The target is the Nitrososphaera output domain-containing protein, or possibly one domain of it: MVDAETLAEAILDSLKEIFGPPVFHSLMELIAEDYLGEMDARTAIIERPDLFERAFVGLLGEAGKKILADICEGLCAEFLLDENAADLKTGDLAECMAIIIPKS

The starting binder is a 125-residue nanobody: QVQLVESGGGSVQAGGSLRLSCAASGYTFGDYASGWFRQAPGKEREGVAALYFGGTFKYYADSVKGRFTVSLDNAKNTVYLQMNSLKPEDTALYYCAAKDLSSAYGNLFDNADYWGQGTQVTVSA

Modelled complex:
Amino acid sequence: MVDAETLAEAILDSLKEIFGPPVFHSLMELIAEDYLGEMDARTAIIERPDLFERAFVGLLGEAGKKILADICEGLCAEFLLDENAADLKTGDLAECMAIIIPKS
Amino acid sequence: QVQLVESGGGSVQAGGSLRLSCAASGYTFGDYASGWFRQAPGKEREGVAALYFGGTFKYYADSVKGRFTVSLDNAKNTVYLQMNSLKPEDTALYYCAAKDLSSAYGNLFDNADYWGQGTQVTVSA
Repeated sequence: MVDAETLAEAILDSLKEIFGPPVFHSLMELIAEDYLGEMDARTAIIERPDLFERAFVGLLGEAGKKILADICEGLCAEFLLDENAADLKTGDLAECMAIIIPKS
Repeated sequence: QVQLVESGGGSVQAGGSLRLSCAASGYTFGDYASGWFRQAPGKEREGVAALYFGGTFKYYADSVKGRFTVSLDNAKNTVYLQMNSLKPEDTALYYCAAKDLSSAYGNLFDNADYWGQGTQVTVSA
């Protein structure tokens, strides 16, 4: 059973692994406080993944876009048993999540 | 080959300032993550400050926030640590480190790819 809450936790876990816990927490706090209008990062990924991605990429630029694309590619490979799942390159986080959730 | 060379260490009285430099060859700062660690005798090495994505995001340990500033000079391919209001507890061997974007996106503080040999900072009361 894959829902938006499960995907949000997987995305956050991947980000925590990439940055490490203290940097990850500092980064998520900055994004939420300065870019998400006090919505926390988990809620933004669940309810407004477009807003989370805009904030994340706005802060981190092209490197941020690559990080999210790589995470989405990995999630598609894990949760989609489609012959092309590992090769999917989505343009945004909301699209990636929409692809995964209906097919699970 | 990648080399990171620190300089700028030395002895200073409490309240003083020092600026550490880390020049790189074979690696371009600004591609992903670089930063500064320190290790005092008998203590574990700890992350002090880090600079991500060419300075778009900077991280500081709580113990140095407001006193230390990390920065990057792209033209010189050099990362700096400006240390102000130094305290005796800042005495340590300071290391420059970097994480390669082409490796897995592991975190800088647990599995940096490249390390300098360190520069000593000693702060006397």

The site is mostly helical and largely hydrophobic, taking in much of the target's Glu17 to Leu30 stretch along with Leu59, Leu60, Ala63 and Ile67. The binder reaches it with Tyr52, Phe53, Phe57 and Tyr59 from its CDR2 loop, and Asn107 and Phe109 from CDR3. Residues are numbered sequentially along each chain, with no antibody numbering scheme.

All structures and binding outcomes here are model predictions, and experiments might show something different. Each trial changes the best design so far, called the parent.

## Trial 1: A104G and Y105W

The binder's Ala104 has no stable contact with the target, and Tyr105 only grazes the target's Glu17 and Ile18. Does predicted binding survive A104G and Y105W intact?

Yes, and it improves, so both changes carry forward. Trp105 lies against the target's Ile18, Lys66 and Ile67 and hydrogen-bonds to Asp70, while Gly104 stays clear. The larger ring plausibly covers more hydrophobic surface, though the two changes are not tested separately.

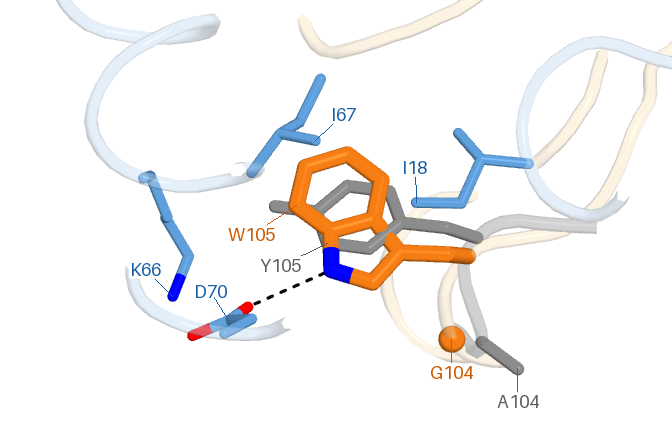
Y105W and A104G near the target's Ile18, Lys66, Ile67 and Asp70, with old side chains gray, new ones orange and target residues blue. These views use one predicted model apiece and draw its polar contacts as dashes; the discussion ignores those that don't recur across predictions.

## Trial 2: Y32G and Y52R

The binder's Tyr32, in CDR1, brushes the target's Ile18, while Tyr52 rests on Phe19 and Val23. Is binding predicted to be enhanced by Y32G with Y52R?

No, it is greatly diminished, and no reliable complex emerges. Arginine would bring a charge to a nonpolar patch, and glycine may loosen CDR1. Either could be responsible.

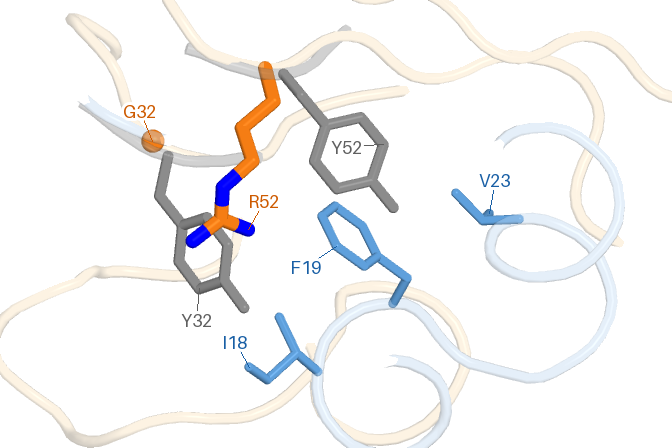
Y52R and Y32G, laid onto the parent's pose, with the target's Ile18, Phe19 and Val23.

## Trial 3: F57L

The binder's Phe57 nestles among the target's Val23, Leu27, Leu30 and Leu60. Were the binder to carry F57L, how would it be expected to fare against the parent?

Likely far worse, with no convincing placement on the target. Leucine is still hydrophobic, so the patch seems to need something more, perhaps the reach and flat face of a phenyl ring.

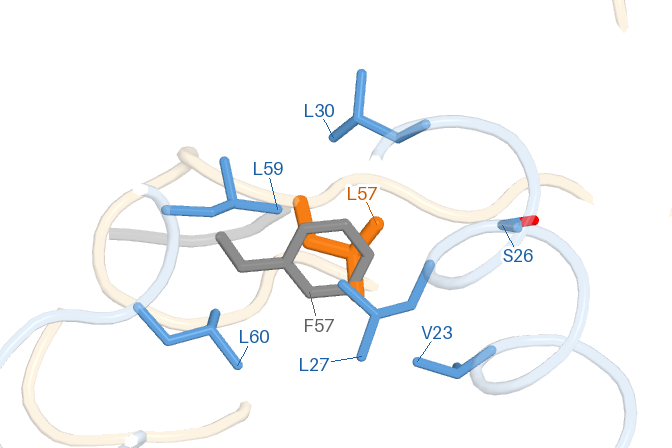
F57L beside the target's Val23, Ser26, Leu27, Leu30, Leu59 and Leu60.

## Trial 4: F57Y and F109L

The binder's Phe57 occupies that same leucine-rich patch, and Phe109 leans on the target's Val23. Which better describes the F57Y and F109L variant: a stronger predicted binder than the parent, or a weaker one?

A much weaker one, whose binding pose is uncertain. Tyrosine keeps the ring but adds a hydroxyl, which may be costly to bury among leucines. F109L could also contribute.

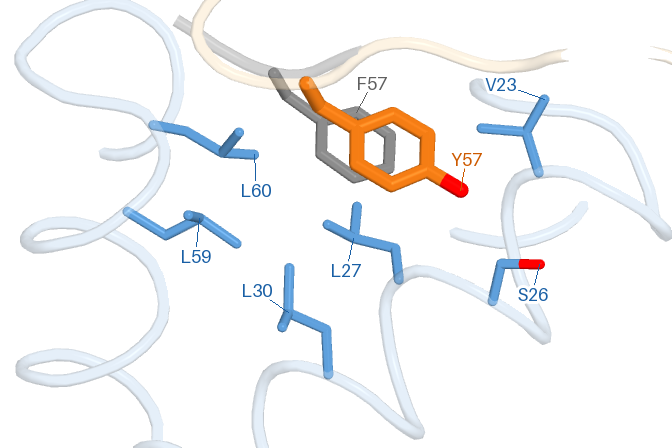
F57Y beside the target's Val23, Ser26, Leu27, Leu30, Leu59 and Leu60.

## Trial 5: D110E

The binder's Asp110, in CDR3, makes no lasting contact with the target. What is the expected binding outcome of D110E?

Probably improved binding, as modelled, and the change joins the parent. Glutamate keeps the negative charge on a longer side chain, but it makes no lasting contact either, so the interface offers no explanation.

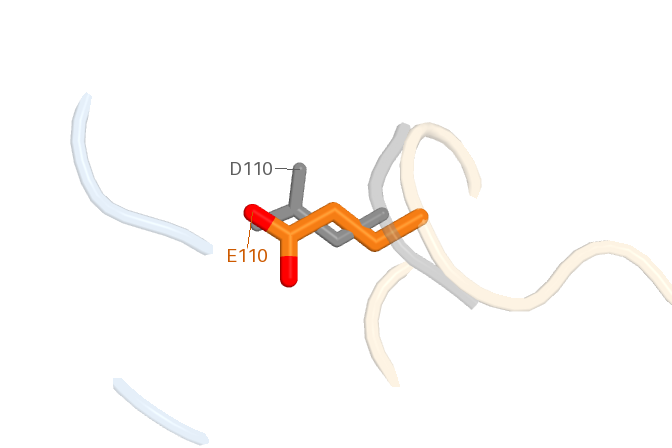
D110E, with no target residue near enough to be drawn.

## Trial 6: G106I

The binder's Gly106 just skims the target's Ile18. Where does the G106I variant land in predicted binding, relative to the parent?

Far below it. Ile106 does form a backbone-to-backbone hydrogen bond with the target's Ile18, and it presses against Ile18 and Phe19. However, the binder's Trp105 loses the target's Lys66 and Ile67, and Tyr52 loses Phe19. A side chain that branches so close to the backbone may fit this loop poorly.

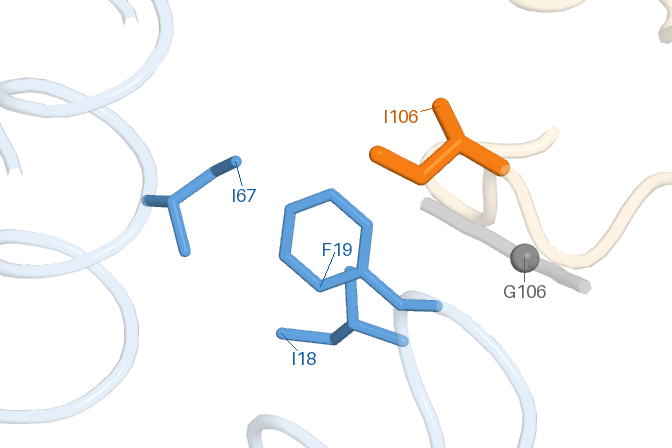
G106I with the target's Ile18, Phe19 and Ile67.

## Trial 7: T56L and F57M

The binder's Thr56 lightly touches the target's Leu59 and Leu60, while Phe57 meets Val23, Ser26, Leu27, Leu30 and Leu60. Does modelled binding survive T56L and F57M intact?

No, it weakens sharply, leaving no dependable pose. Flexible methionine may be a poor substitute for a rigid ring, although the added bulk of Leu56 could also be at fault.

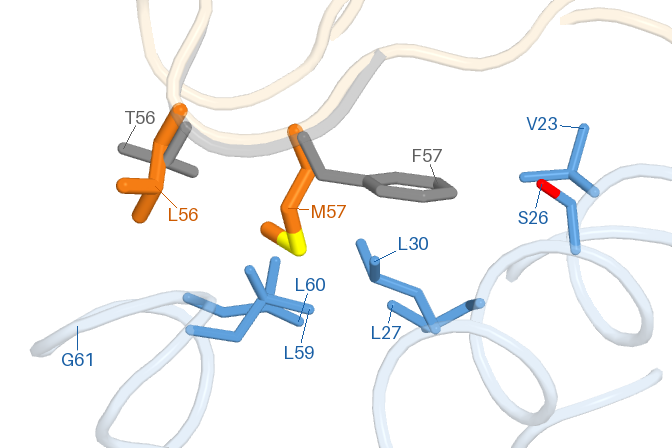
F57M and T56L, laid onto the parent's pose, near the target's Val23, Leu27, Leu30, Leu59 and Leu60.

## Trial 8: K58T and F109L

The binder's Lys58 has no regular partner on the target, and Phe109 sits against the target's Val23. Do K58T and F109L enhance predicted binding?

No, they diminish it. Thr58 stays away from the target and Leu109 still meets Val23. The smaller leucine may cover that spot less fully in this parent, but the contacts show no clear cause.

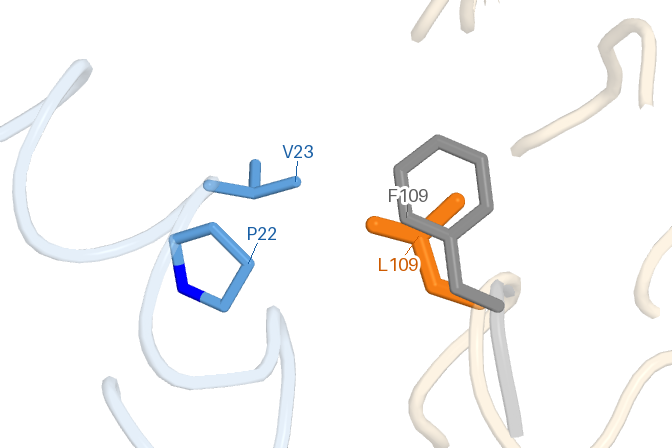
F109L next to the target's Pro22 and Val23.

## Trial 9: G106Y and F109L

The binder's Gly106 is at the fringe of the target's Ile18, with Phe109 on Val23. If the binder carried G106Y and F109L, how would it compare with the parent?

It is predicted to bind worse. Tyr106 makes the backbone hydrogen bond to the target's Ile18 and covers Ile18, Phe19 and Ile67, while Leu109 reaches Pro22 and Val23. Yet the binder's Trp105 gives up the target's Lys66, Ile67 and Asp70, a loss that may outweigh the gains.

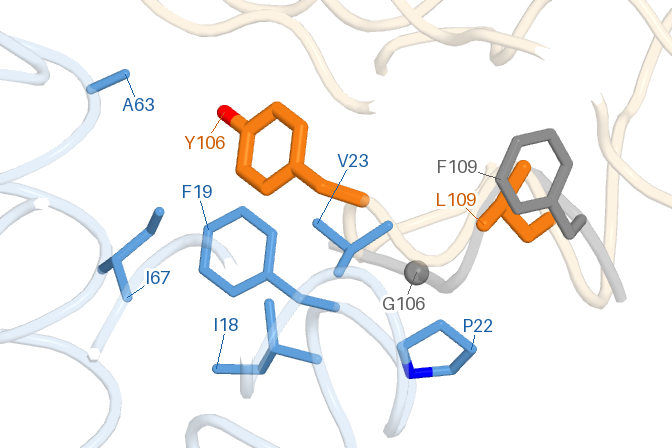
G106Y and F109L, with the old binder laid onto the new pose, near the target's Ile18, Phe19, Pro22, Val23 and Ile67.

## Trial 10: S34T and G106Y

The binder's Ser34, in CDR1, has no consistent target contact, and Gly106 only grazes the target's Ile18. Is the S34T and G106Y variant predicted to be a stronger binder than the parent, or a weaker one?

A stronger one, and both changes are kept. Tyr106 again hydrogen-bonds through its backbone to the target's Ile18 and spreads over Ile18, Phe19 and Ile67. The binder's Trp105 trades the target's Lys66 for Glu17, and Glu110 now meets Gly20.

The tyrosine ring plausibly suits this hydrophobic surface, but its partner change appears to matter, given trial 9. Thr34 remains out of contact, so any help from it would be indirect.

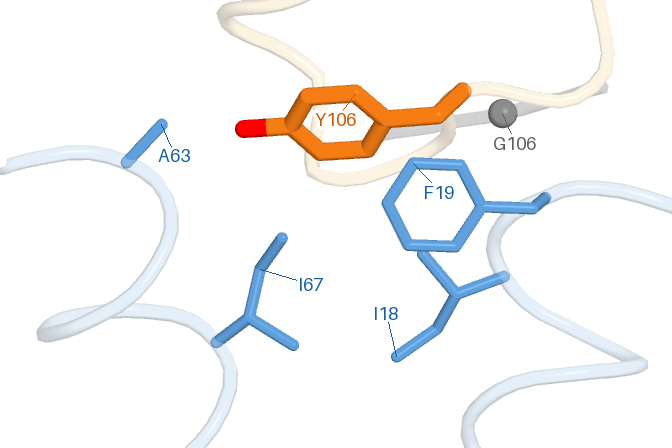
G106Y, with the old binder laid onto the new pose, beside the target's Ile18, Phe19, Ala63 and Ile67.

## Trial 11: W105I and E110V

The binder's Trp105 now lies on the target's Glu17 and Ile18, and Glu110 on Gly20 and Pro21. What should we expect from W105I with E110V?

The prediction is diminished binding. Ile105 holds only the target's Ile18, and Val110 scarcely reaches Gly20 and Pro21. Both side chains are shorter, and lost reach at either position could explain the drop.

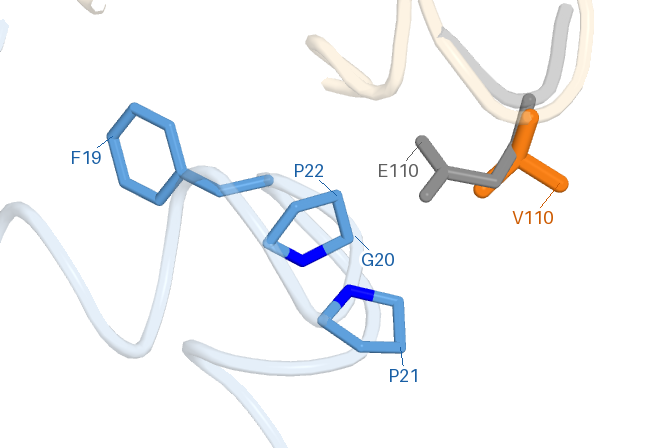
E110V near the target's Phe19, Gly20, Pro21 and Pro22.

## Trial 12: F53Y and Y59R

The binder's Phe53 contacts the target's Leu60 and Ala63, while Tyr59 lies across Pro22, Val23 and Ser26. Where does a variant with F53Y and Y59R land relative to the parent?

Far below it in predicted binding, with no trustworthy pose. Both changes add polarity against mostly nonpolar surface, a plausible cost that cannot be pinned on either alone.

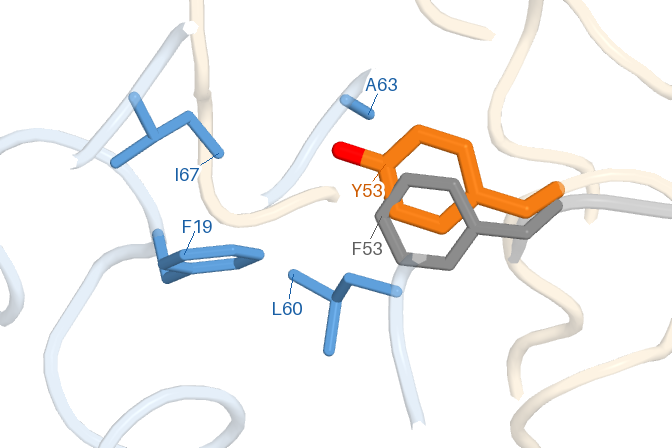
F53Y, laid onto the parent's pose, with the target's Phe19, Leu60, Ala63 and Ile67.

## Trial 13: G30S

The binder's Gly30, in CDR1, does not stay in contact with the target. Does predicted binding come through G30S intact?

Yes, essentially unaltered, and the parent keeps its glycine. Ser30 is also out of contact, so its small polar side chain probably has little to gain or disturb.

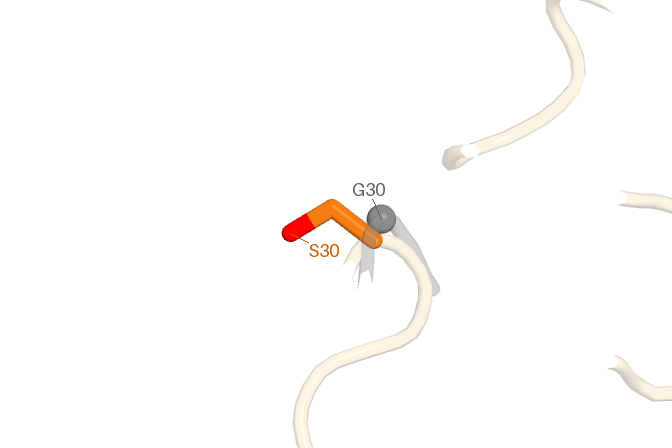
G30S, with no target residue close enough to appear.

## Trial 14: K58T and F109L

The binder's Lys58 is still free of stable contacts, and Phe109 still rests on the target's Val23. Is binding predicted to be enhanced by K58T and F109L, now that the parent has Thr34 and Tyr106?

Yes, it is enhanced, and both changes carry forward. Leu109 touches the target's Pro22 as well as Val23, and Thr58 brushes Ser26. The binder's Thr56 also settles against the target's Leu59, and Phe57 regains Val23.

The same pair lowers predicted binding in trial 8. The intervening changes may have adjusted how the loops sit, allowing a closer fit here.

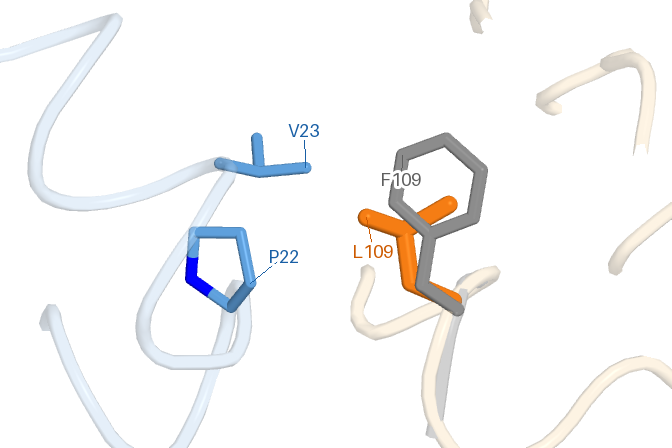
F109L alongside the target's Pro22 and Val23.

## Trial 15: Y106K

The binder's Tyr106 covers the target's Ile18, Phe19 and Ile67, with a backbone hydrogen bond to Ile18. Were the binder to carry Y106K, how would it be expected to fare?

Likely far worse than the parent. Lys106 keeps the same neighbors and the hydrogen bond, though the binder's Thr56 loses the target's Leu59 and Glu110 loses Gly20. A flexible, charged chain probably suits this oily surface less well than a ring, even when it touches the same residues.

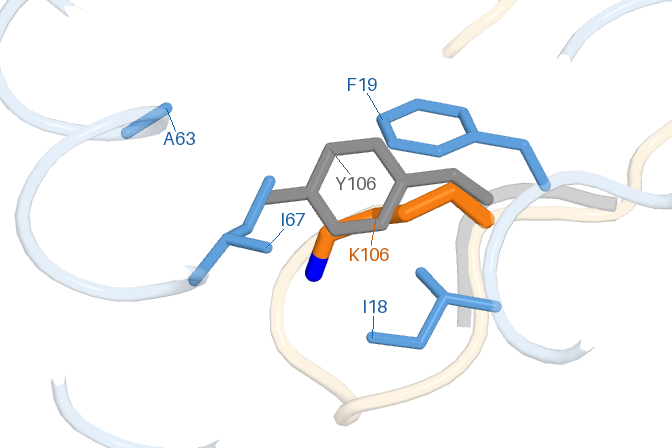
Y106K with the target's Ile18, Phe19, Ala63 and Ile67.

## Trial 16: F53N and Y106S

The binder's Phe53 sits on the target's Leu60 and Ala63, and Tyr106 on Ile18, Phe19 and Ile67. Do F53N and Y106S make a stronger predicted binder than the parent, or a weaker one?

A far weaker one, and the pose shifts. Ser106 loses its hold, while Asn53 touches the target's Leu59 and Leu60 and hydrogen-bonds to the Leu59 backbone. The binder's Lys65 also forms a salt bridge with the target's Glu29. These polar contacts apparently cannot make up for the lost rings.

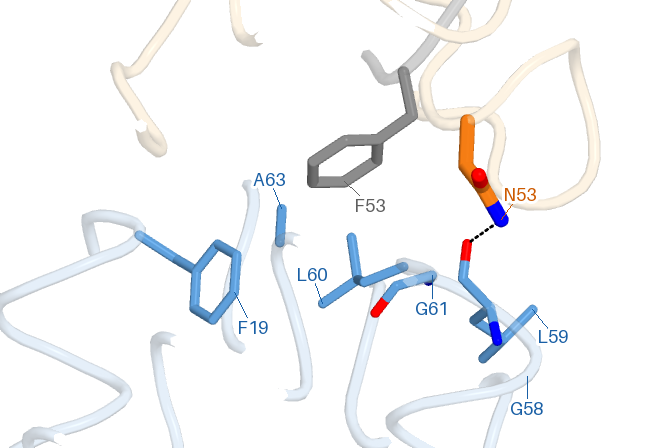
F53N near the target's Phe19, Leu59, Leu60 and Ala63.

## Trial 17: F57S

The binder's Phe57 is seated against the target's Val23, Ser26, Leu27 and Leu30. What is the expected outcome of F57S?

Much poorer binding is predicted. Ser57 makes only glancing contact with the target's Leu59 and Leu60, and the binder's Thr56 slips off Leu59. Small, polar serine likely leaves the hydrophobic patch unfilled.

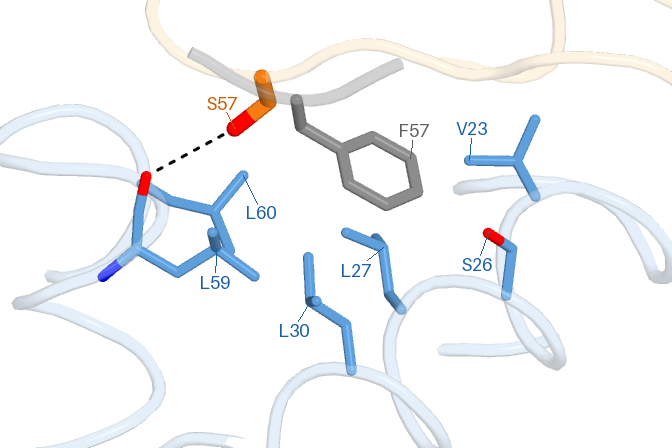
F57S beside the target's Val23, Ser26, Leu27, Leu30, Leu59 and Leu60.

## What this target wants

The best design comes from trial 14 and carries S34T, K58T, A104G, Y105W, G106Y, F109L and D110E. It is predicted to bind far better than the start, with a confidently modelled interface: QVQLVESGGGSVQAGGSLRLSCAASGYTFGDYATGWFRQAPGKEREGVAALYFGGTFTYYADSVKGRFTVSLDNAKNTVYLQMNSLKPEDTALYYCAAKDLSSGWYNLLENADYWGQGTQVTVSA

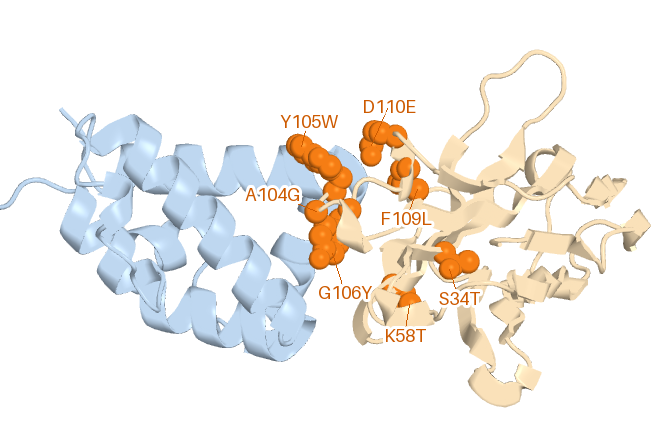
The final complex, with the target pale blue, the binder pale orange and side chains that differ from the start as orange spheres.

The predictions favor a binder that covers the target's hydrophobic surface with aromatic rings. The clearest case is the binder's Phe57, against the target's Val23, Leu27 and Leu30: every variant that replaces it fares far worse. The binder's Tyr52 and Tyr59 on the target's Val23, and Phe53 on Leu60 and Ala63, also look worth keeping, though each is changed only as part of a pair.

In CDR3, the predictions favor tryptophan at 105 and tyrosine at 106 around the target's Ile18, whose backbone hydrogen-bonds to the binder's Tyr106 and Asn107. Glutamate is preferred at 110, beside the target's Gly20. Leucine at 109 suits the target's Pro22 and Val23, but comes out ahead only alongside the binder's Thr34, Thr58 and Tyr106.

The predictions argue against swapping the interface rings for small, polar or charged side chains, and against isoleucine at 106. They also suggest that new contacts alone do not make a better design, and that a change is worth judging afresh when its neighbors change.